Engineer: A histidine stands out at this site, with several side chains of the starting nanobody gathered around it. The target is an inner membrane protein from Bacteroidota, possibly just one domain of it.

Target sequence: MEDVIKYDFSFTASSLRRNDMVMVAKNLIGREKLNLEQELGRGKGATGKRILRECNKRIAKLTHEQIDLLIDGDLITQNHMAFLAICKLHSFIRDFVVDVVREKLLVYDYGLTEGEYISFYRRKAELHSEMESLKESTQRKIKQVTFKILEQAGLIDGVKTKVIQAQILDHKVCRTIVSDDKEWLKVFLLTDQDINSWTEY

Starting nanobody: QVQLVESGGGLVQAGGSLRLSCAASGSILSAYQVGWYRQAPGKQRELVAAITGGGYTSYADSVKGRFTISRDNAKNTVYLQMNSLKPGDTAVYYCNLRDTEDGIAFFYWGQGTQVTVSS

Structure prediction before any mutation:
Amino acid sequence: MEDVIKYDFSFTASSLRRNDMVMVAKNLIGREKLNLEQELGRGKGATGKRILRECNKRIAKLTHEQIDLLIDGDLITQNHMAFLAICKLHSFIRDFVVDVVREKLLVYDYGLTEGEYISFYRRKAELHSEMESLKESTQRKIKQVTFKILEQAGLIDGVKTKVIQAQILDHKVCRTIVSDDKEWLKVFLLTDQDINSWTEY
Amino acid sequence: QVQLVESGGGLVQAGGSLRLSCAASGSILSAYQVGWYRQAPGKQRELVAAITGGGYTSYADSVKGRFTISRDNAKNTVYLQMNSLKPGDTAVYYCNLRDTEDGIAFFYWGQGTQVTVSS
């Protein structure tokens, strides 16, 4: 058992949530003074509290530099920073992306299939006892939200077609990841050669 | 409770230098990523420099080569050495510490220290 890291599927309550992540990050650095629970829940306090908790957990995984890019980056960069935060917080997503999606891209096999997701899920369930008791509806939600996050982050072209997309990262994004831990570049499907060729500024 | 106290600000002529300090109580700074932010009147607060627990540093493009962030673990203090100061560096400078409690990020801020660069 692999086993210092238990999977947490709280991401199923949320998708990528780029706009919400940006709103929360701006509040945290003091640019805005909003009632975040009200704003995120659109007046529904319980919904807003749940969204705020997830956004805060995701932001907690980013460095100060990465938070800066989440706030002030272009749309693609904001999606990439939100995705990085998800991968850092939710090992299930990281593992699927690195162990399945990236490996397929590395051998020029761009068609991601549901069978590959199901095979991955079953392998992880053997190692993660927290997955054994999940209801079928929960398992279906995990799958649905996993692919939605990949679509919103640009790693696949759509949840139905699932064509894997090579990523072009802004130079600043790459720099902040190399300064943090360059292995995180793998969640953006970069090859070991590309990762090893980066130099720190 | 975590308290951050900035010091070292003041009035300085363009081209001059200042050293800001961020001292912490109630927390050990070496366990955290620490950032310096600044906010000029009428402007958005912006990240200036950061240092990780492992000692890796980063800088905003506008200050790279002029500012140096460092940490003294024995004194539980983070410094910002500011050289070749420009009037555009005029701002209140804030030290920021990110902590996590029950899986939720908390950001602690100091009260700020004023830096004024005259031409």
């Amino acid at each position: 058992m692999e086993d210092v890291i238990k999977y947490d599927f709280s991401f199923t309550a949320s998708s990528l949530r780029r706009n919400d992540m940006v709103m929360v990050a701006k509040n945290l650095i003091g640019r805005e003074k909003l009632n975040l629970e009200q704003e995120l829940g659109r007046g529904k306090g319980a919904t807003g509290k749940r969204i705020l908790r997830e956004c805060n957990k995701r932001i907690a995984k980013l460095t100060h530099e990465q938070i800066d890019l989440l706030i002030d980056g272009d749309l693609i960069t904001q999606n990439h920073m939100a995705f990085l935060a998800i991968c850092k917080l939710h090992s299930f997503i990281r593992d699927f992306v690195v162990d399945v999606v990236r490996e397929k891209l590395l051998v020029y096999d761009y068609g991601l299939t549901e069978g590959e997701y199901i095979s991955f899920y079953r392998r992880k369930a053997e190692l993660h006892s927290e997955m054994e008791s999940l209801k079928e509806s929960t398992q279906r939600k995990i799958k649905q939200v996993t692919f939605k996050i990949l679509e919103q982050a640009g790693l696949i072209d759509g949840v139905k077609t699932k064509v894997i997309q090579a990523q072009i990262l802004d130079h600043k994004v790459c720099r902040t990841i190399v300064s943090d831990d360059k292995e995180w570049l793998k969640v953006f499907l970069l090859t070991d050669q590309d990762i090893n060729s980066w130099t720190e500024y | 409770q975590v308290q951050l106290v900035e010091s070292g600000g003041g009035l300085v002529q363009a081209g001059g230098s200042l050293r800001l300090s961020c001292a912490a109580s109630g927390s050990i700074l070496s366990a955290y990523q620490v950032g310096w932010y600044r906010q000029a009147p009428g402007k958005q607060r912006e990240l200036v420099a950061a240092i990780t627990g492992g000692g890796y540093t980063s800088y905003a493009d506008s200050v790279k080569g002029r500012f140096t962030i460092s940490r003294d673990n024995a004194k539980n203090t983070v410094y910002l050495q500011m050289n070749s100061l420009k009037p555009g560096d005029t701002a209140v400078y804030y030290c920021n510490l990110r902590d996590t409690e029950d899986g939720i990020a908390f950001f602690y801020w100091g009260q700020g220290t004023q830096v004024t660069v005259s031409s």

What surrounds the histidine?

Analyst: It is the target's His64, counting sequentially along each chain without antibody numbering. The binder's Gln33, Tyr37, Leu47, Ala50 and Asn96 meet it, while CDR3 lies along target helices near Leu28, Asn56 and Ala60. Every structure and binding effect here is a computed prediction, with nothing measured.

Engineer: All mutations are in the binder. The first is L29V, at a CDR1 leucine with no lasting target contact. Does it favour or disfavour binding?

Analyst: It is predicted to favour binding and joins the running best. Val29 makes no lasting contact either. The binder's Arg98 gains contacts while Ile104 loses its packing, so the effect may be indirect.

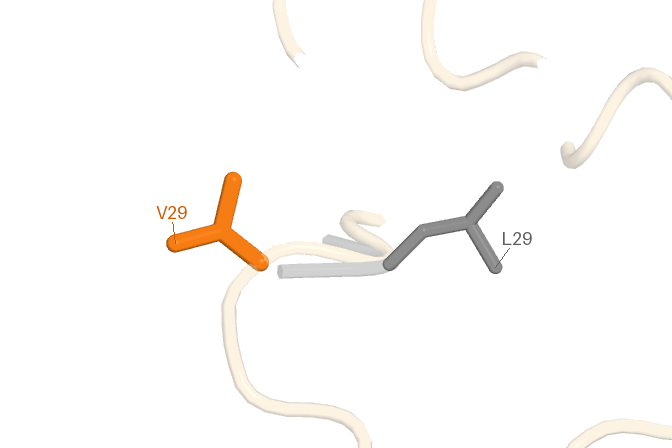
L29V, with no target residue close enough to draw; close-ups show old side chains in gray, new ones in orange and target residues in blue. Throughout, dashed lines are the polar contacts of just the one model drawn; the text counts only contacts that most of the models share.

Engineer: Arg98 in CDR3 hydrogen-bonds to the target backbone at Ile59, Ala60 and Leu62, and rests against Ala60 and His64. Following R98M, how does the binder compare?

Analyst: Predicted binding is far better, and Met98 is kept. It gives up those bonds and packs against the target's Ile67. The binder's Gln33 gains a bond to the target's Leu62 backbone, and Ile104 settles against target Arg53 and Lys57. A flexible nonpolar chain probably suits this partly hydrophobic spot better than a buried charge.

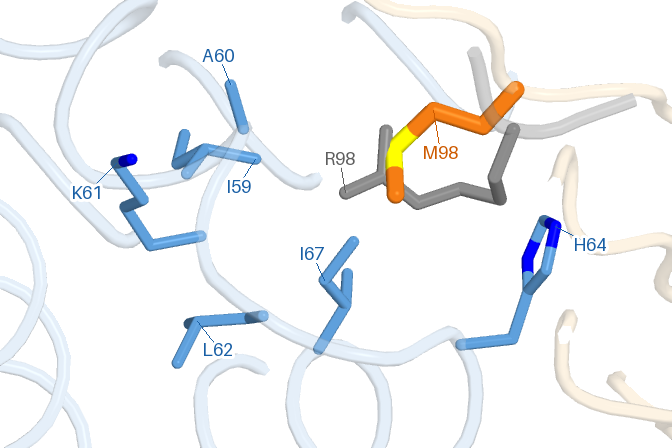
R98M among target Ile59, Ala60, Leu62, His64 and Ile67.

Engineer: Gln33 in CDR1 bonds to the target backbone at Leu62 and His64, and leans on Thr63 and His64. Would Q33N bind better or worse?

Analyst: Worse, by prediction. Asn33 only grazes the target's Leu62 and His64. It has the same amide on a chain one carbon shorter, which apparently cannot reach the backbone.

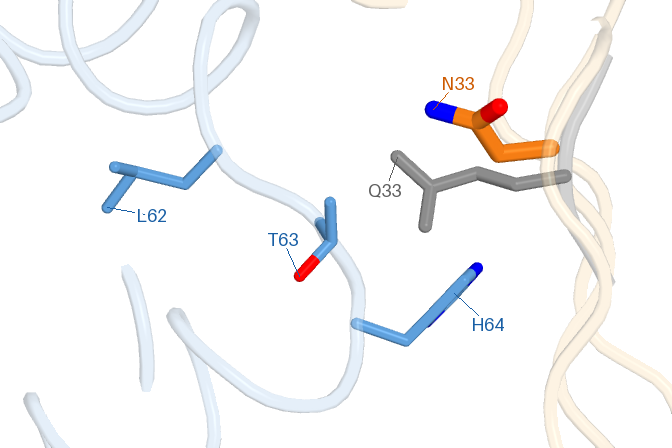
Q33N beside target Leu62, Thr63 and His64.

Engineer: Take Q33N+Y56L+N96R. Besides Gln33, this replaces Tyr56 in CDR2, against the target's Ser179, and Asn96 in CDR3, against its His64. What does that do to binding?

Analyst: The model strongly disfavours it and finds no reliable placement for the binder. Q33N already costs something alone, and arginine may crowd the histidine, but the blame cannot be divided.

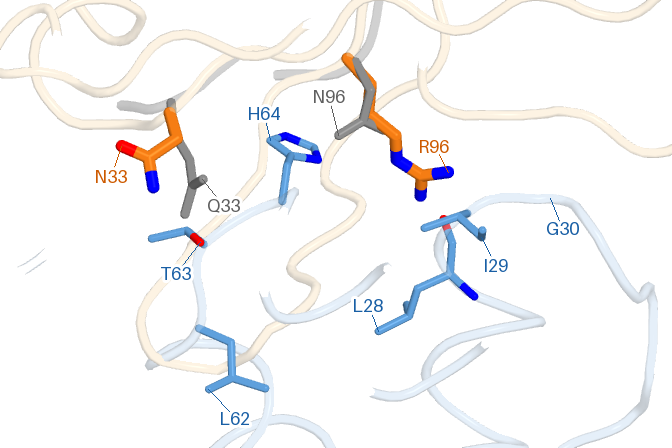
Q33N and N96R laid onto the earlier design's pose, near target Leu28, Ile29, Leu62 and His64.

Engineer: Ala105 in CDR3 touches the target's Ala60, and its backbone bonds to target Asn56. How does A105P compare with the running best?

Analyst: Predicted binding is comparable, so alanine stays. Proline has no backbone NH to donate, but packs against the target's Asn56, Lys57 and Ala60. That may offset the missing bond and the packing lost by the binder's Ile104 and Phe107.

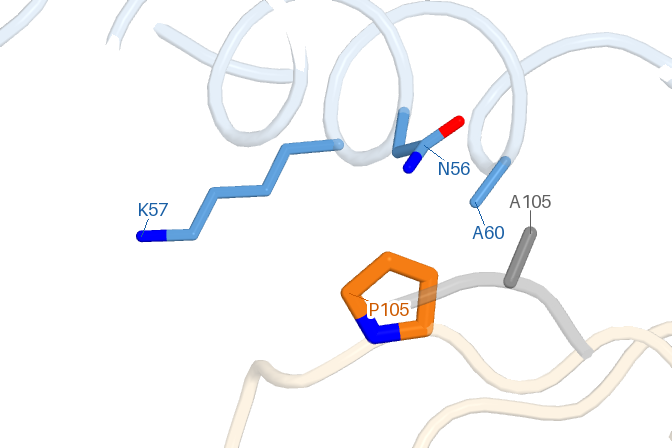
A105P against target Asn56, Lys57 and Ala60.

Engineer: Q33E+S58R+F107I changes the backbone-binding Gln33, Ser58 in CDR2 against the target's Glu65, and Phe107 in CDR3 against its Leu28 and Ile67. Better or worse?

Analyst: Far worse in the prediction, with no trustworthy pose. Glutamate cannot donate hydrogen bonds as glutamine does, and isoleucine covers less surface than phenylalanine. Either could matter, as could the arginine.

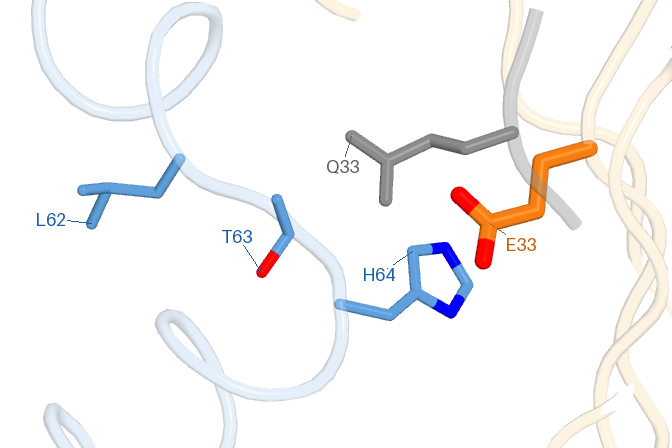
Q33E beside target Leu62, Thr63 and His64.

Engineer: Glu101 in CDR3 has no steady contact with the target. Does E101I help or hinder binding?

Analyst: It is predicted to do neither and is set aside. Ile101 also stays clear of the target, which likely explains the indifference. Elsewhere, a bond to the target's Arg31 passes from the binder's Arg45 to Gln44.

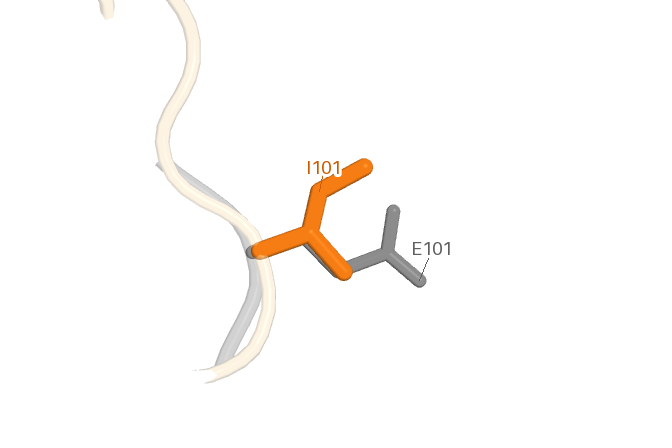
E101I, with no target residue close enough to draw.

Engineer: The backbone of Gly35 in CDR1 hydrogen-bonds to the target's His64. Where does G35T leave the binder?

Analyst: Far behind the running best in predicted binding. Thr35 bonds to and presses on the histidine, but the binder's Tyr37 loses its own bond there, and Gln33 loses its contacts with target Leu62 and Thr63. Glycine seems to leave room that this arrangement needs.

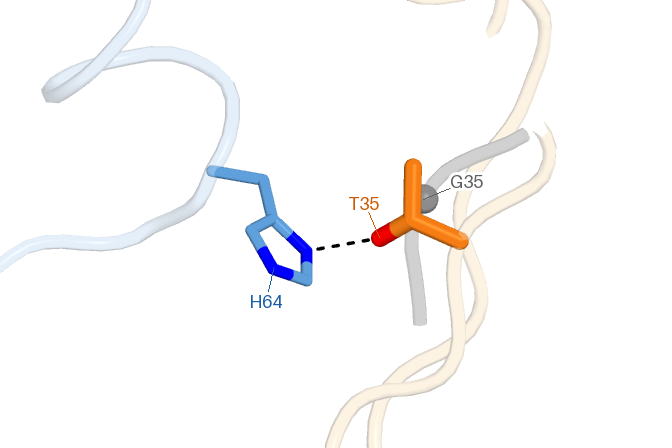
G35T next to target His64.

Engineer: Would Y56Q, replacing the tyrosine that rests on the target's Ser179, bind better or worse?

Analyst: About the same, computationally, and it is not adopted. Gln56 merely brushes Ser179, and the binder's Gly35 and Phe107 each drop a contact. The aromatic ring appears to contribute little.

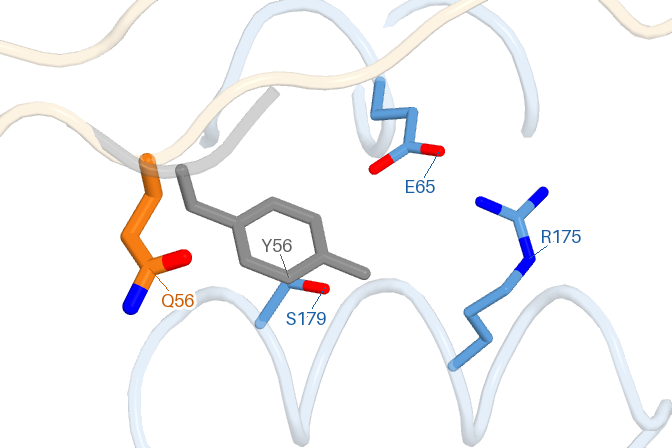
Y56Q near target Glu65, Arg175 and Ser179.

Engineer: Consider Q33S+V34Y+M98N. Gln33 holds the target backbone, its neighbour Val34 just reaches the target's His64, and Met98 lies on target Ile67. Is binding favoured?

Analyst: It is heavily disfavoured in the model, and the binder's position becomes uncertain. Shortening two contacting side chains is a plausible cause. Position 34 usually faces a nanobody's core, so tyrosine might also strain the fold.

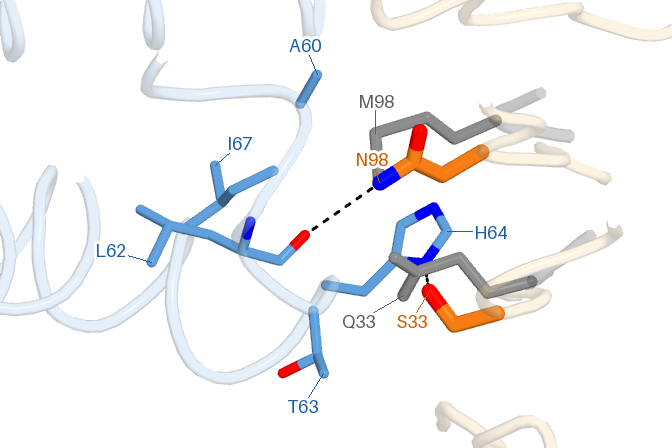
Q33S and M98N near target Ala60, Leu62, His64 and Ile67.

Engineer: Y56G removes the side chain against the target's Ser179 altogether. How does that compare?

Analyst: Predicted binding is similar, and the running best is unchanged. Gly56 makes no steady contact, which supports the inference that the tyrosine is dispensable.

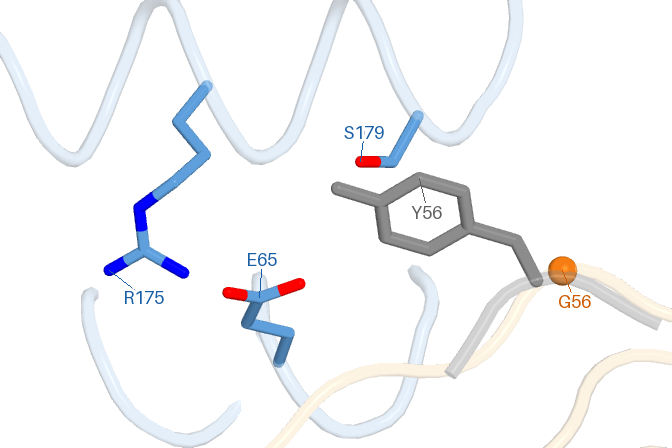
Y56G near target Glu65, Arg175 and Ser179.

Engineer: In A50N+I104T+A105M, Ala50 in CDR2 skims the target's His64, Ile104 lies on its Arg53 and Lys57, and Ala105 meets its Asn56 and Ala60. Better or worse than the running best?

Analyst: Much worse, as modelled. Asn50 bonds to the target's His64 and Glu65, and Met105 spreads over its Leu28, Asn56, Ile59 and Ala60. However, Thr104 loses contact, and the binder's Gly35 and Tyr37 lose their bonds to the histidine. The added contacts seemingly fail to repay those losses, though no mutation is isolated.

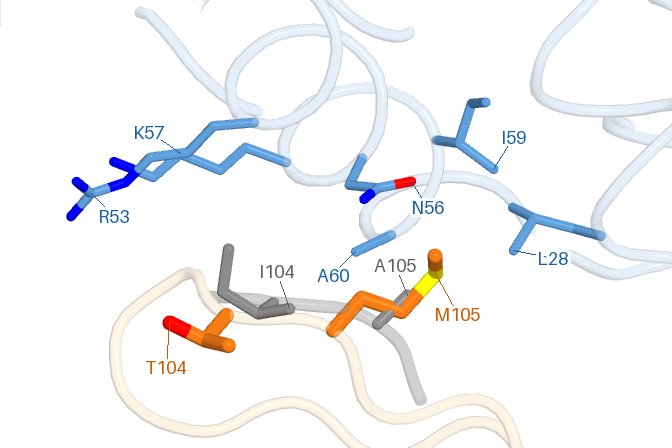
A105M and I104T near target Leu28, Arg53, Asn56, Lys57 and Ala60.

Engineer: Y56G+E101I+I104L combines the tyrosine at target Ser179, the contact-free glutamate, and the isoleucine on target Arg53 and Lys57. What is the effect on binding?

Analyst: It is predicted to be favourable, and all three enter the running best. Leu104 packs on the target's Asn56 as well as Arg53 and Lys57, while Gly56 and Ile101 make little or no contact. The binder's Asp61 gains a salt bridge to target Arg175, and Phe107 reaches target Ile29, although Gln33, Gly35 and Tyr37 each lose a contact. The other two mutations are neutral alone, so leucine is the likeliest contributor, but a combined effect remains possible.

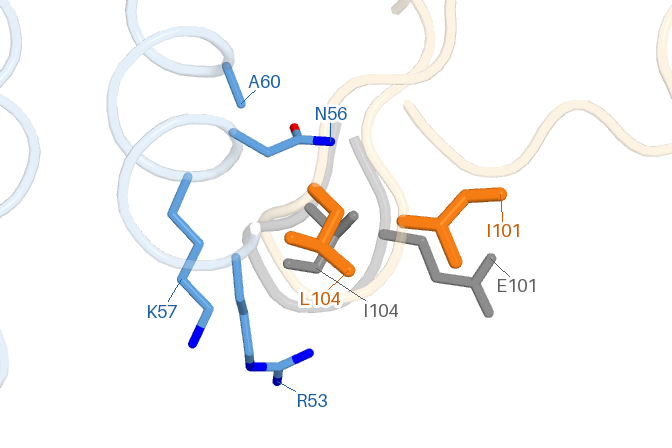
I104L and E101I, with target Arg53, Asn56, Lys57 and Ala60.

Engineer: Leu104 now rests on those three target residues. Following L104P, how does the binder fare?

Analyst: Its predicted binding is far worse. Pro104 has no lasting contact, the binder's Ala105 loses its bond to target Asn56, and the Asp61 salt bridge disappears. Leucine probably lies along the nonpolar stems of the target's arginine and lysine, whereas proline lacks that reach and may bend the loop.

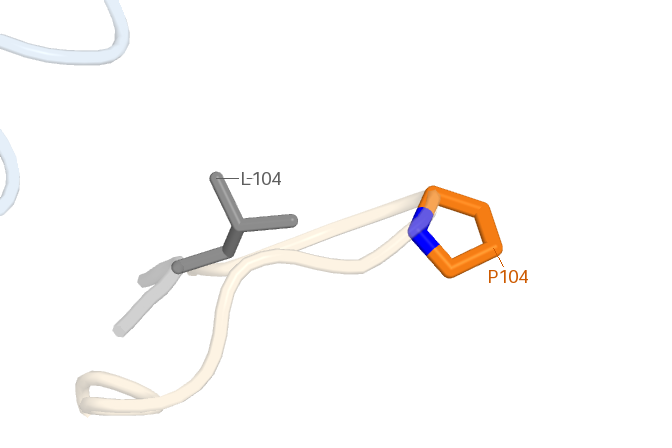
L104P, with the old binder laid onto the new pose and no target residue close enough to draw.

Engineer: Met98 now lightly touches the target's Ile59, Ala60, Leu62, His64 and Ile67. Would M98N alone bind better or worse?

Analyst: Worse, according to the prediction. Asn98 grazes only the target's His64, and hydrogen bonds around that histidine rearrange. Even with light contacts, methionine seems to fill a space that a short polar chain cannot.

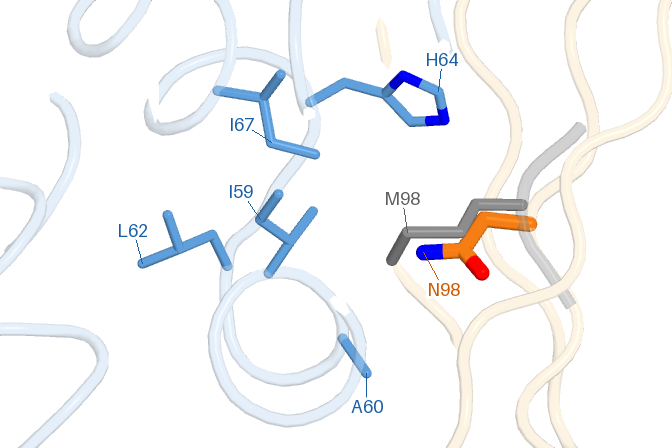
M98N among target Ile59, Ala60, Leu62, His64 and Ile67.

Engineer: G35R+G103Y+L104D replaces Gly35, just touching the target's His64, Gly103 in CDR3, skimming its Asn56, Lys57 and Ala60, and the packed Leu104. Does it favour binding?

Analyst: It is predicted to disfavour binding strongly, and no dependable pose emerges. Aspartate might look suited to the target's Arg53 and Lys57, but it sacrifices nonpolar surface, and large residues replace both glycines. Single mutations show positions 35 and 104 to be sensitive, though their shares here are unknown.

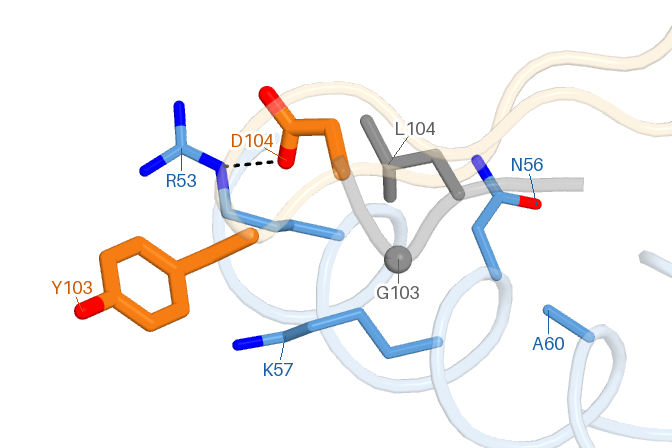
L104D and G103Y near target Arg53, Asn56, Lys57 and Ala60.

Engineer: G54P+M98K+A105P alters Gly54 in CDR2, which has no steady contact, Met98 near the target's Ile67, and Ala105 at its Asn56 and Ala60. How does it compare?

Analyst: Computed binding is much worse. Pro54 stays clear of the target, and Pro105 packs on its Asn56 and Ala60. Lys98 bonds to the target backbone at Ala60 and Leu62, much like the original arginine, while the binder's Gln33 loses its Leu62 bond. Competition for that backbone would fit the R98M result, but the prolines could contribute too.

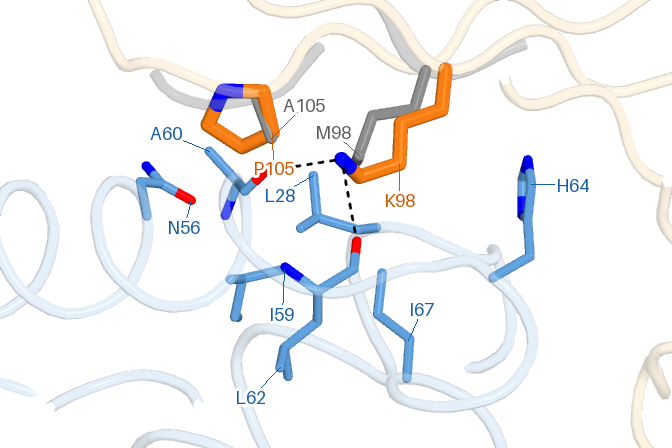
M98K and A105P near target Asn56, Ala60, Leu62, His64 and Ile67.

Engineer: For G56S+A105G+F107L, Gly56 brushes the target's Ser179, Ala105 meets its Asn56 and Ala60, and Phe107 covers its Leu28, Ile29, Ile59 and Ile67. Better or worse?

Analyst: Far worse in predicted binding. Ser56 gains a bond to the target's Ser179 backbone, but Gly105 hardly reaches target Ala60 and Leu107 keeps only target Leu28. The binder's Leu104 also loses packing. A weakened CDR3 grip is the likely reason, without singling out one mutation.

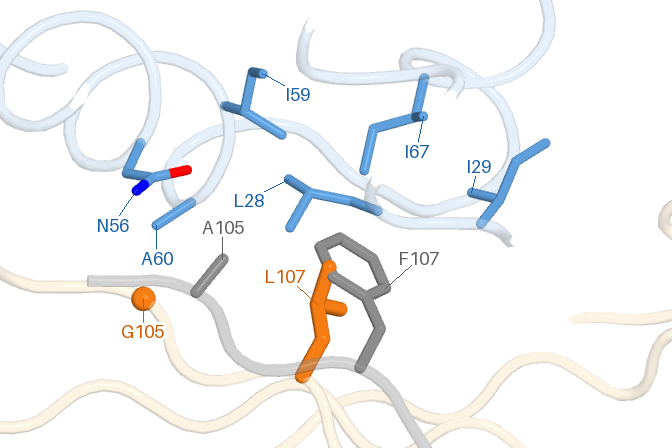
F107L and A105G near target Leu28, Ile29, Asn56, Ile59, Ala60 and Ile67.

Engineer: Which design is best overall?

Analyst: The one carrying L29V+Y56G+R98M+E101I+I104L. It is predicted to bind far better than the start, with a confidently modelled interface.

Final sequence: QVQLVESGGGLVQAGGSLRLSCAASGSIVSAYQVGWYRQAPGKQRELVAAITGGGGTSYADSVKGRFTISRDNAKNTVYLQMNSLKPGDTAVYYCNLMDTIDGLAFFYWGQGTQVTVSS

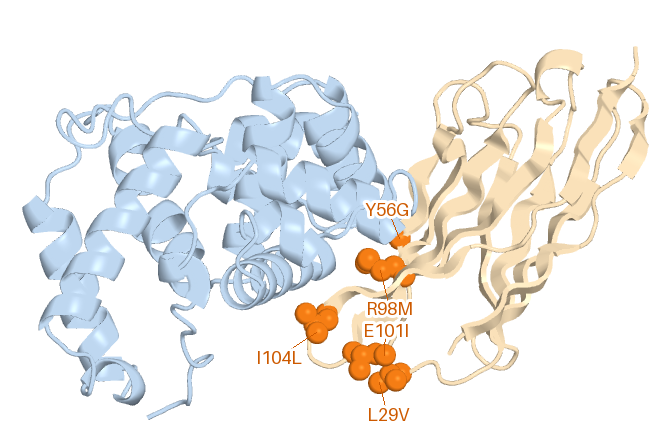
The final complex, with the target pale blue, the binder pale orange and side chains that differ from the start as orange spheres.

Engineer: What does this target want from a binder?

Analyst: Around the target's His64, the predictions favour binder Gln33, long enough to bond to the backbone, and Gly35 leaving room, with Tyr37, Leu47 and Asn96 meeting the histidine. In CDR3 they favour nonpolar methionine at 98, leucine at 104 along target Arg53, Asn56 and Lys57, and alanine or possibly proline at 105. Phe107 covers the target's hydrophobic patch, though it is never mutated alone. In the final model, binder Ser58 and Asp61 add polar links to target Glu65 and Arg175, while positions 56 and 101 appear tolerant.

The predictions argue against shortening 33, adding bulk at 35, placing a charged or short polar residue at 98, or putting proline at 104. They also give little reward for new hydrogen bonds that come at the expense of the existing fit.